A nanobody against an NTF2 fold immunity protein

A surface of phenylalanine rings and glycine-rich loop poses two chemical problems at once. The rings call for nonpolar cover, while the glycines expose backbone groups that need hydrogen-bond partners if water is displaced. This was the site presented to a nanobody by an NTF2 fold immunity protein from the Chryseobacterium group.

The target sequence, possibly one domain of the protein, was: MKIYLFFLLIVLSCNKKEEVSKYNYQNLSGQEKSQKAIEIAEEKFNEVYGKETMAKEQPLKAKKINDSVWFVSGTFNSKGFGGVAFGEVDVKNQRVIKYSHGE

The starting nanobody was: QVQLVETGGGLVQAGGSLRLSCAASGNTIGTSTMGWFRQAPGKQRELVAAIQPSIPPYYADSVKGRFTISRDNTKGSVYLQMNSLKPEDTAVYYCAASRSVSPGGKIIYWGRGTQVTVSS

Predicted structure:
Amino acid sequence: MKIYLFFLLIVLSCNKKEEVSKYNYQNLSGQEKSQKAIEIAEEKFNEVYGKETMAKEQPLKAKKINDSVWFVSGTFNSKGFGGVAFGEVDVKNQRVIKYSHGE
Amino acid sequence: QVQLVETGGGLVQAGGSLRLSCAASGNTIGTSTMGWFRQAPGKQRELVAAIQPSIPPYYADSVKGRFTISRDNTKGSVYLQMNSLKPEDTAVYYCAASRSVSPGGKIIYWGRGTQVTVSS
């Protein structure tokens, strides 16, 4: 019983192909860069502040600072009044430059 | 405790202007997120504008371009400049401030409200 399940897991692992998607920043549209900034920031905000907290601050919004850097912030609303997360994202290098959360 | 006191409400004709002020008293001054809510008769309280350090102010779509929120951190005061007022802006306006508390929660402080009445 356990041995054949072990073989099935090995077979499924062997069928797992990593599709390495090459990141081509220069081919992204402005809208695609903005959405990418939101995704990168959201991953960091979820890690630091928690998914439950960040669910109350949706949607995240991005505003271009320069060619490679976007400012990303949460949304104020009556259901979650209080501080929201914000940060700066380098979309070219796919990293969060800085982040914080309001009170 | 934080107490919030609104001033500057009143009766104004459509097209006019009012400036609301919110003074905070107590131990906490002015790094909190602060905002203005309004509640018209028979309606739910709605967020009108909010201000947090380091991000742009928020405005409800119905007031964008007419209302401006600002803050004086030295005085611990927040203001709402209301221009081009419409009868639909008639409501009680409430100042609100949030404060983070441990663990992971927050407290929202509410003012008593100030009446704004815009006649046509």

Numbering runs sequentially along each chain and follows no antibody scheme. On the target, F76 and F81 lay in loops, F71 and F86 in strands, and E103 at the end of the chain. The nanobody met them with all three CDRs and with framework residues F37 and L47. No assay was involved: every structure was predicted, and every outcome rests on a computed score for the interface. A script chose the replacements, and each variant was built on and compared with the best design so far, the incumbent.

T33->I/Q52->P was predicted to diminish binding greatly. In the starting design, T33 of CDR1 lay against target F76, F81 and G82 and hydrogen-bonded to the backbone of G83 and E103. Q52 of CDR2 touched target F76, G83 and G102 and bonded to the V84 backbone. Both replacements removed polar groups, but the variant could not be placed reliably on the target, and this result alone did not separate them.

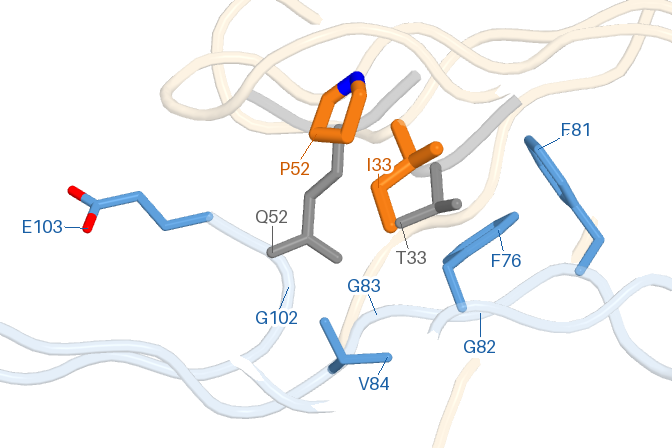
T33->I/Q52->P near target F76, F81, G83 and V84, with old side chains gray, new ones orange and target residues blue. Each close-up shows one of several predicted models, with close polar atoms joined by dashes; the description keeps to bonds found in a majority of the models.

Q52->P alone was superior by the score and became the incumbent. Proline gave up the glutamine's bond to target V84 and kept only the contact with F76. Nearby, the nanobody's T31 gained a backbone bond to target E103 and A50 reached F81, while T33 gained a bond to the G82 backbone but loosened its hold on F76 and E103. A compact nonpolar residue may suit the F76 ring better than an amide does. The comparison also traced the preceding loss to isoleucine at 33.

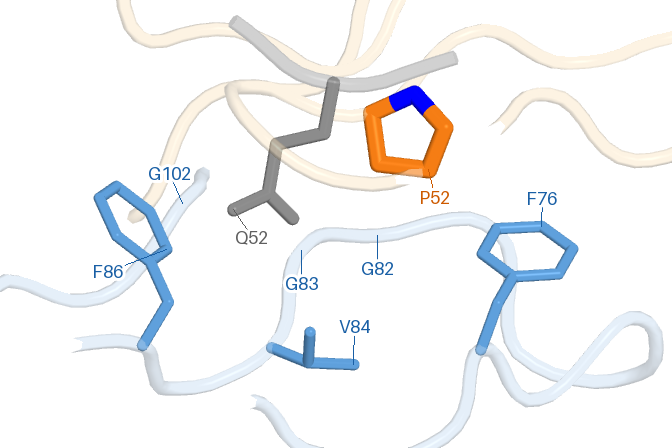
Q52->P beside target F76, G83, V84 and G102.

With Y58->A, predicted binding was far weaker, and no dependable complex emerged. This CDR2 tyrosine had rested against target F76 and S78. A methyl group covers little of the space filled by an aromatic ring, so the likely cost was the loss of cover over F76.

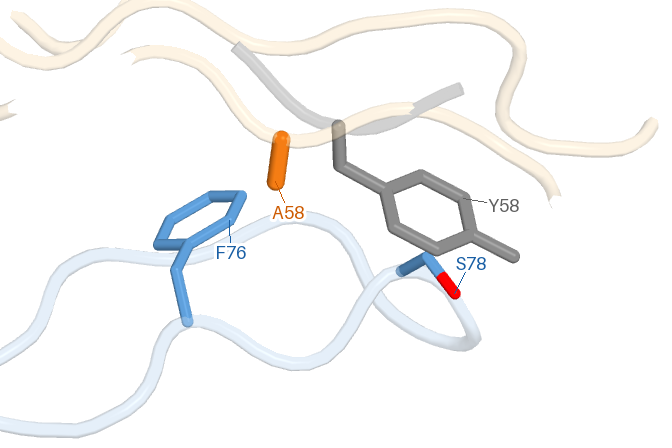
Y58->A with target F76 and S78.

P53->M was also much inferior by the score, leaving the binding geometry uncertain. P53 in CDR2 had touched only target G102, a modest contact that hardly explained so large a loss. Proline restricts the backbone, and a flexible methionine may have unsettled the loop or proved too long for the space.

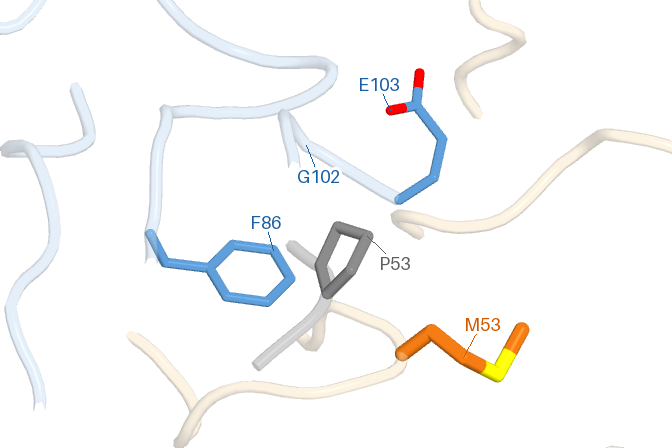
P53->M near target F86, G102 and E103.

T33->S/M34->V was predicted to diminish binding sharply, with no convincing placement of the nanobody. In the incumbent, T33 contacted target F81 and G82 and bonded to the G82 and G83 backbone, while its CDR1 neighbor M34 only grazed F81. Serine kept the hydroxyl but lacked threonine's methyl, and valine shortened a side chain that usually points into the nanobody core. Either change could have been responsible.

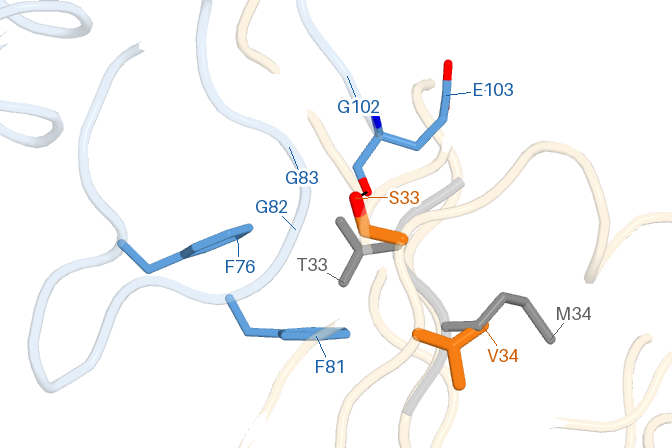
T33->S/M34->V near target F76, F81, G82 and G83.

For S32->R/T33->R, predicted binding was much weaker. The nanobody's S32 had lain at the fringe of target E103, so a positive charge there was chemically plausible. Arginine at 33, however, had to occupy a threonine's place against the glycine loop. Crowding was a possible cause, though the prediction was too uncertain to show it or to divide the blame.

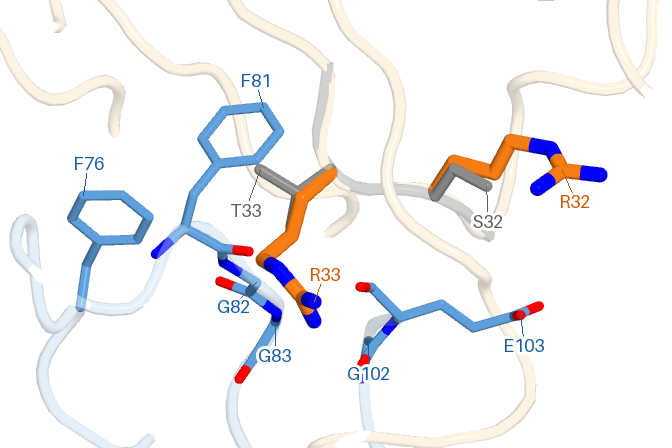
S32->R/T33->R laid onto the earlier design's pose, near target F81, G82, G83 and E103.

T33->I/S54->Y was far inferior by the score and gave no trustworthy arrangement. Isoleucine again removed the hydroxyl facing the target's glycine loop, while tyrosine added bulk where S54 of CDR2 had touched target F86. Since isoleucine at 33 had already been damaging, little could be learned about the tyrosine.

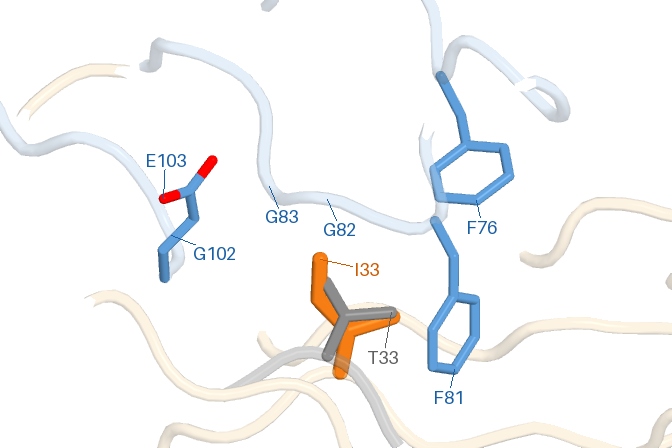
T33->I near target F76, F81, G82 and G83.

R99->P/K106->R was predicted to diminish binding severely, and the complex was poorly defined. In CDR3, R99 had formed a salt bridge with target E103, and K106 had bonded to the backbone of G80 and F81. Proline removed the charge at 99 and constrained the loop, whereas arginine preserved the charge at 106. The lost salt bridge was the more obvious suspect, but it was not tested separately.

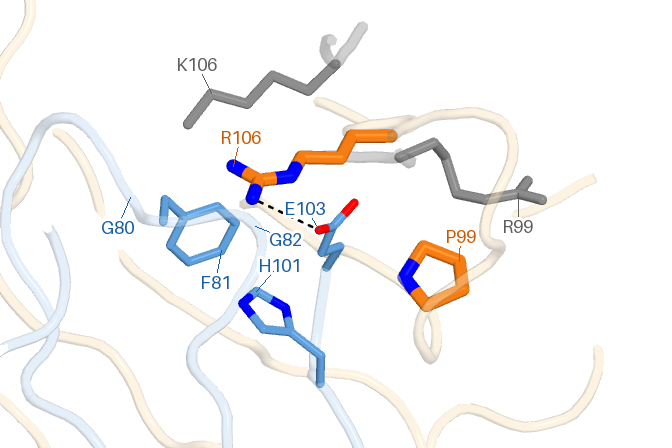
R99->P/K106->R near target G80, F81 and E103.

Predicted binding was much weaker for A50->S/A96->E, which found no reliable position on the target. The nanobody's A50 had touched target F76 and F81, and A96 of CDR3 had also lain against F81. Together the replacements brought a hydroxyl and a carboxylate to these rings, where burying polar groups would probably cost more than it returned.

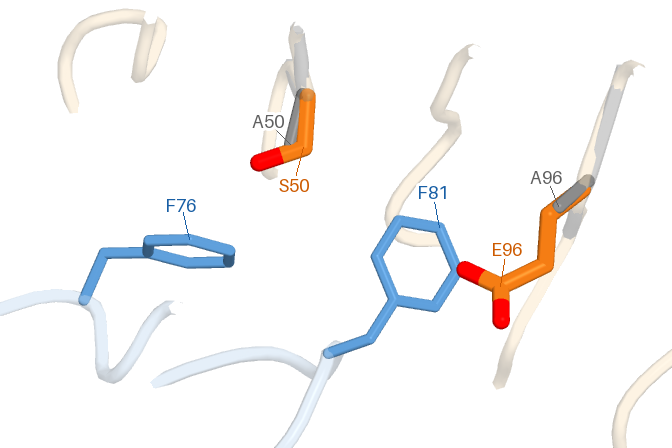
A50->S/A96->E laid onto the earlier design's pose, beside target F76 and F81.

G35->I/S98->N likewise proved far inferior by the score. G35 of CDR1 had only brushed target F81, while S98 of CDR3 contacted that ring and bonded to the E103 backbone. Both side chains grew, so one or both may have taken space that F81 needed. No credible complex was available to confirm this.

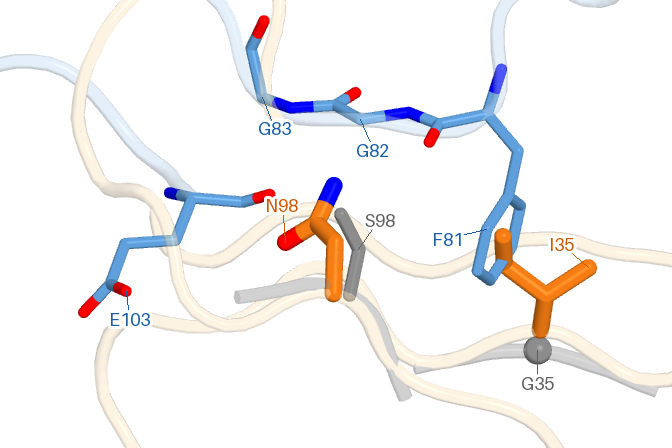
G35->I/S98->N laid onto the earlier design's pose, near target F81 and E103.

T33->I/K106->A was predicted to diminish binding greatly, again without a settled placement. The variant removed side chains able to hydrogen-bond along the target's loop, at G82 and G83 for T33 and at G80 and F81 for K106. The isoleucine could account for the loss by itself, leaving the value of the lysine unresolved.

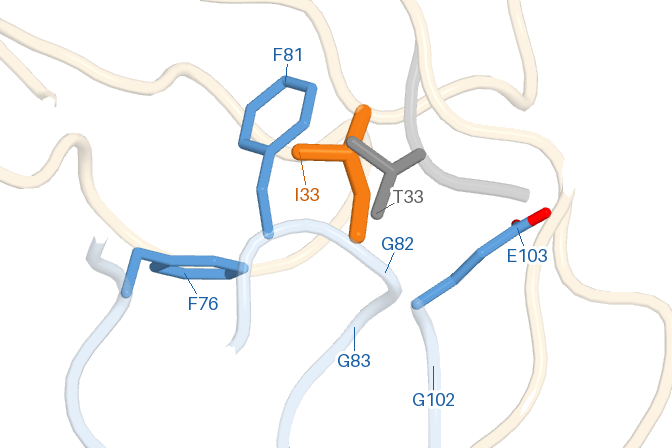
T33->I beside target F81, G82 and G83.

S100->M left predicted binding essentially unchanged, and the incumbent stayed. Serine and methionine at this CDR3 position both touched target E103 and bonded to it through their own backbone. That bond does not require a particular side chain, which probably explained the tolerance.

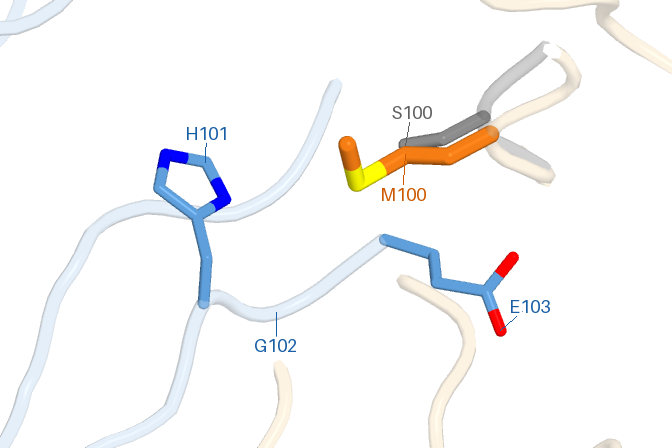
S100->M beside target H101, G102 and E103.

With T31->S/T33->I, predicted binding was far weaker and the docking uncertain. The nanobody's T31 had touched target E103 and bonded to it through both side chain and backbone. Serine could in principle have kept those bonds, so suspicion fell again on isoleucine at 33.

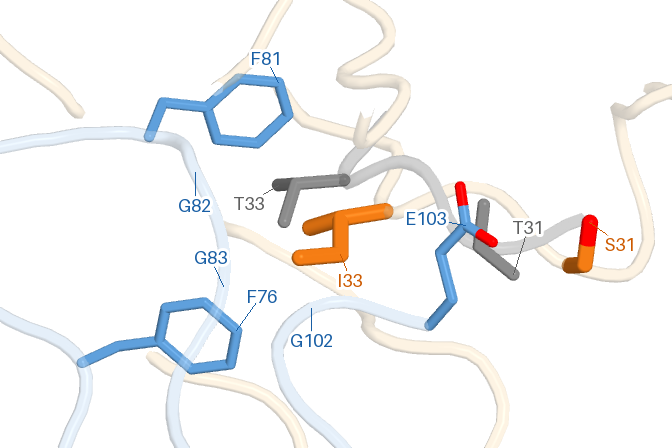
T31->S/T33->I near target F81, G82, G83 and E103.

T28->N/S54->P was predicted to boost binding, and both replacements were carried forward. T28 of CDR1 had made no consistent contact, and asparagine only skimmed target E103. Proline at 54 kept the serine's contact with target F86 and added F71. The nanobody's I55 returned to target F76 and T33 recovered its backbone bond to E103, although P53 left G102 and S98 lost its bond to E103. A rigid nonpolar ring against the strand phenylalanines was a plausible source of the gain, but neither replacement was tried alone.

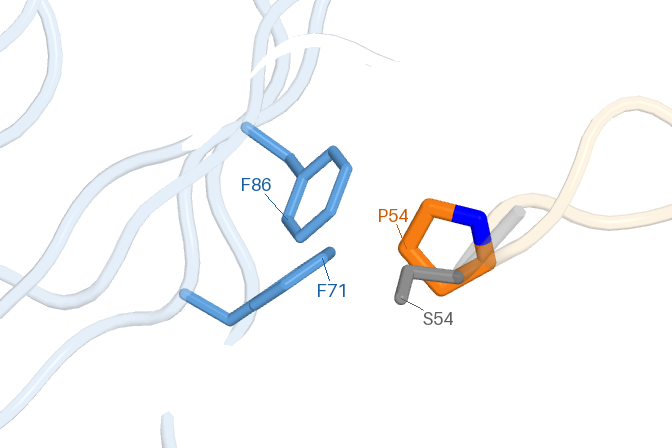
S54->P against target F71 and F86.

K106->H was about level with the incumbent by the score and was not adopted. Histidine preserved the lysine's bond to the target G80 backbone and added contacts with G80, F81 and G82. Meanwhile the nanobody's T33 lost its contact with G82 and its bond to G83, so gains and losses along this loop may have cancelled.

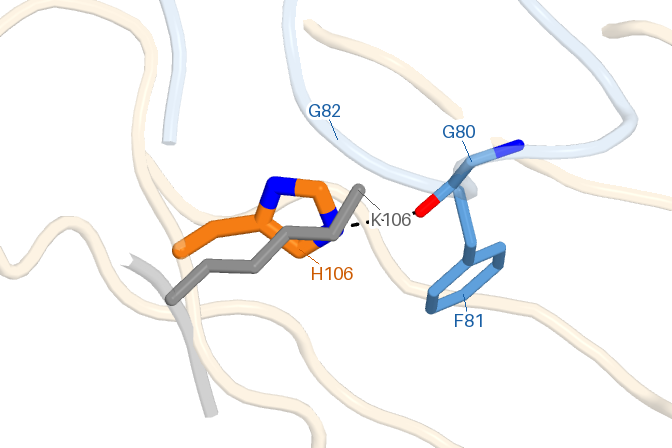
K106->H along target G80, F81 and G82.

For P52->V/K106->H, predicted binding was stronger, and the pair entered the incumbent. Valine touched target F76 as proline had, and histidine bonded to the G80 backbone and lay against G82. The nanobody's S98 regained its bond to the E103 backbone, while T33 lost its G82 contact and its bonds to the G83 and E103 backbone. Because histidine alone had been neutral, valine made the difference, at least in its company. The contacts did not clearly show why; valine may have stayed compact and nonpolar while allowing the backbone more freedom.

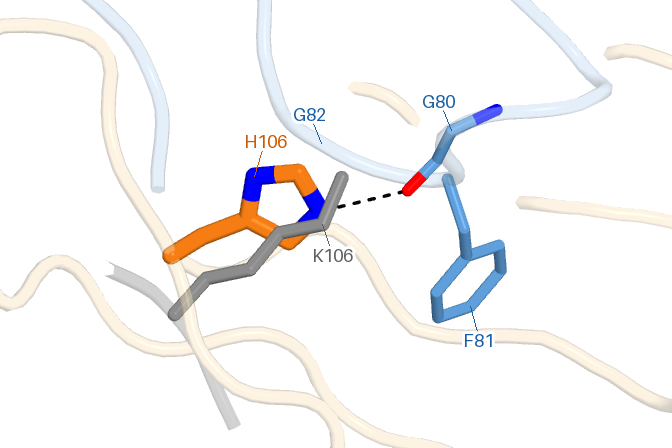
K106->H with target G80, F81 and G82.

A96->L/A97->N was predicted to diminish binding heavily, and the nanobody no longer had a well-defined position. At the base of CDR3, A96 had contacted target F81 and A97 had been just within reach of it. Both variants that enlarged residue 96, one with a charged side chain and one with a nonpolar one, fared badly. That suggested limited room, though each carried a second replacement.

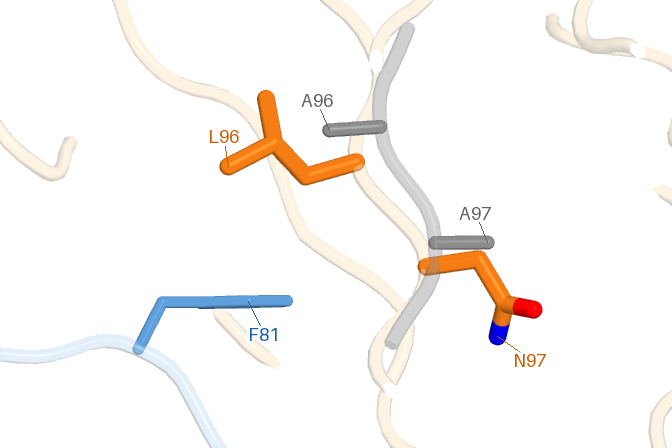
A96->L/A97->N beside target F81.

The best design overall carried T28->N/Q52->V/S54->P/K106->H relative to the start. It was far superior to the starting nanobody by the score, and its interface was modelled with confidence.

Its sequence was: QVQLVETGGGLVQAGGSLRLSCAASGNNIGTSTMGWFRQAPGKQRELVAAIVPPIPPYYADSVKGRFTISRDNTKGSVYLQMNSLKPEDTAVYYCAASRSVSPGGHIIYWGRGTQVTVSS

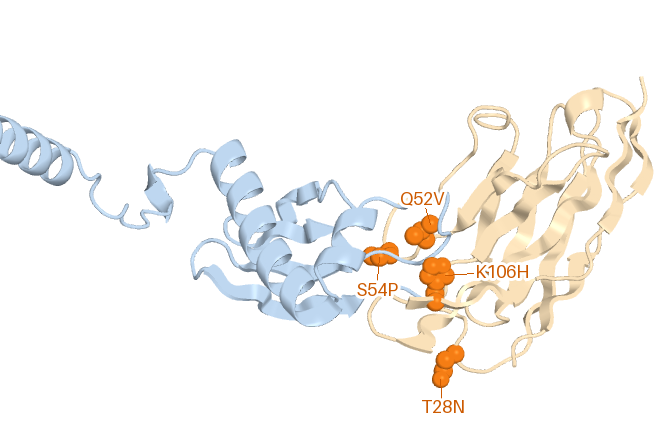
The final complex, with the target pale blue, the nanobody pale orange and side chains that differ from the start as orange spheres.

The predictions favored close, mostly nonpolar cover for the target's phenylalanines. F76 was enclosed by the nanobody's T33, L47, A50, V52, I55 and Y58, with a preference for a compact nonpolar residue at 52 and for tyrosine over alanine at 58. F81 sat among the nanobody's T33, F37, L47, A96, S98 and I108. Proline at 54 covered target F71 and F86, and its neighbor at 53 was better left as proline.

The polar part of the site was served by threonine at 33, bonded to the target G82 backbone, and by a donor such as histidine or lysine at 106, bonded to G80. Target E103 was held by the nanobody's T31, S98, the positive charge of R99 and the backbone of residue 100, where serine and methionine served equally. The predictions argued most clearly against isoleucine at 33, alanine at 58 and methionine at 53. Less directly, since the evidence came from paired replacements, they disfavored other changes at 33, loss of the charge at 99, and larger or more polar side chains at the small positions around target F81.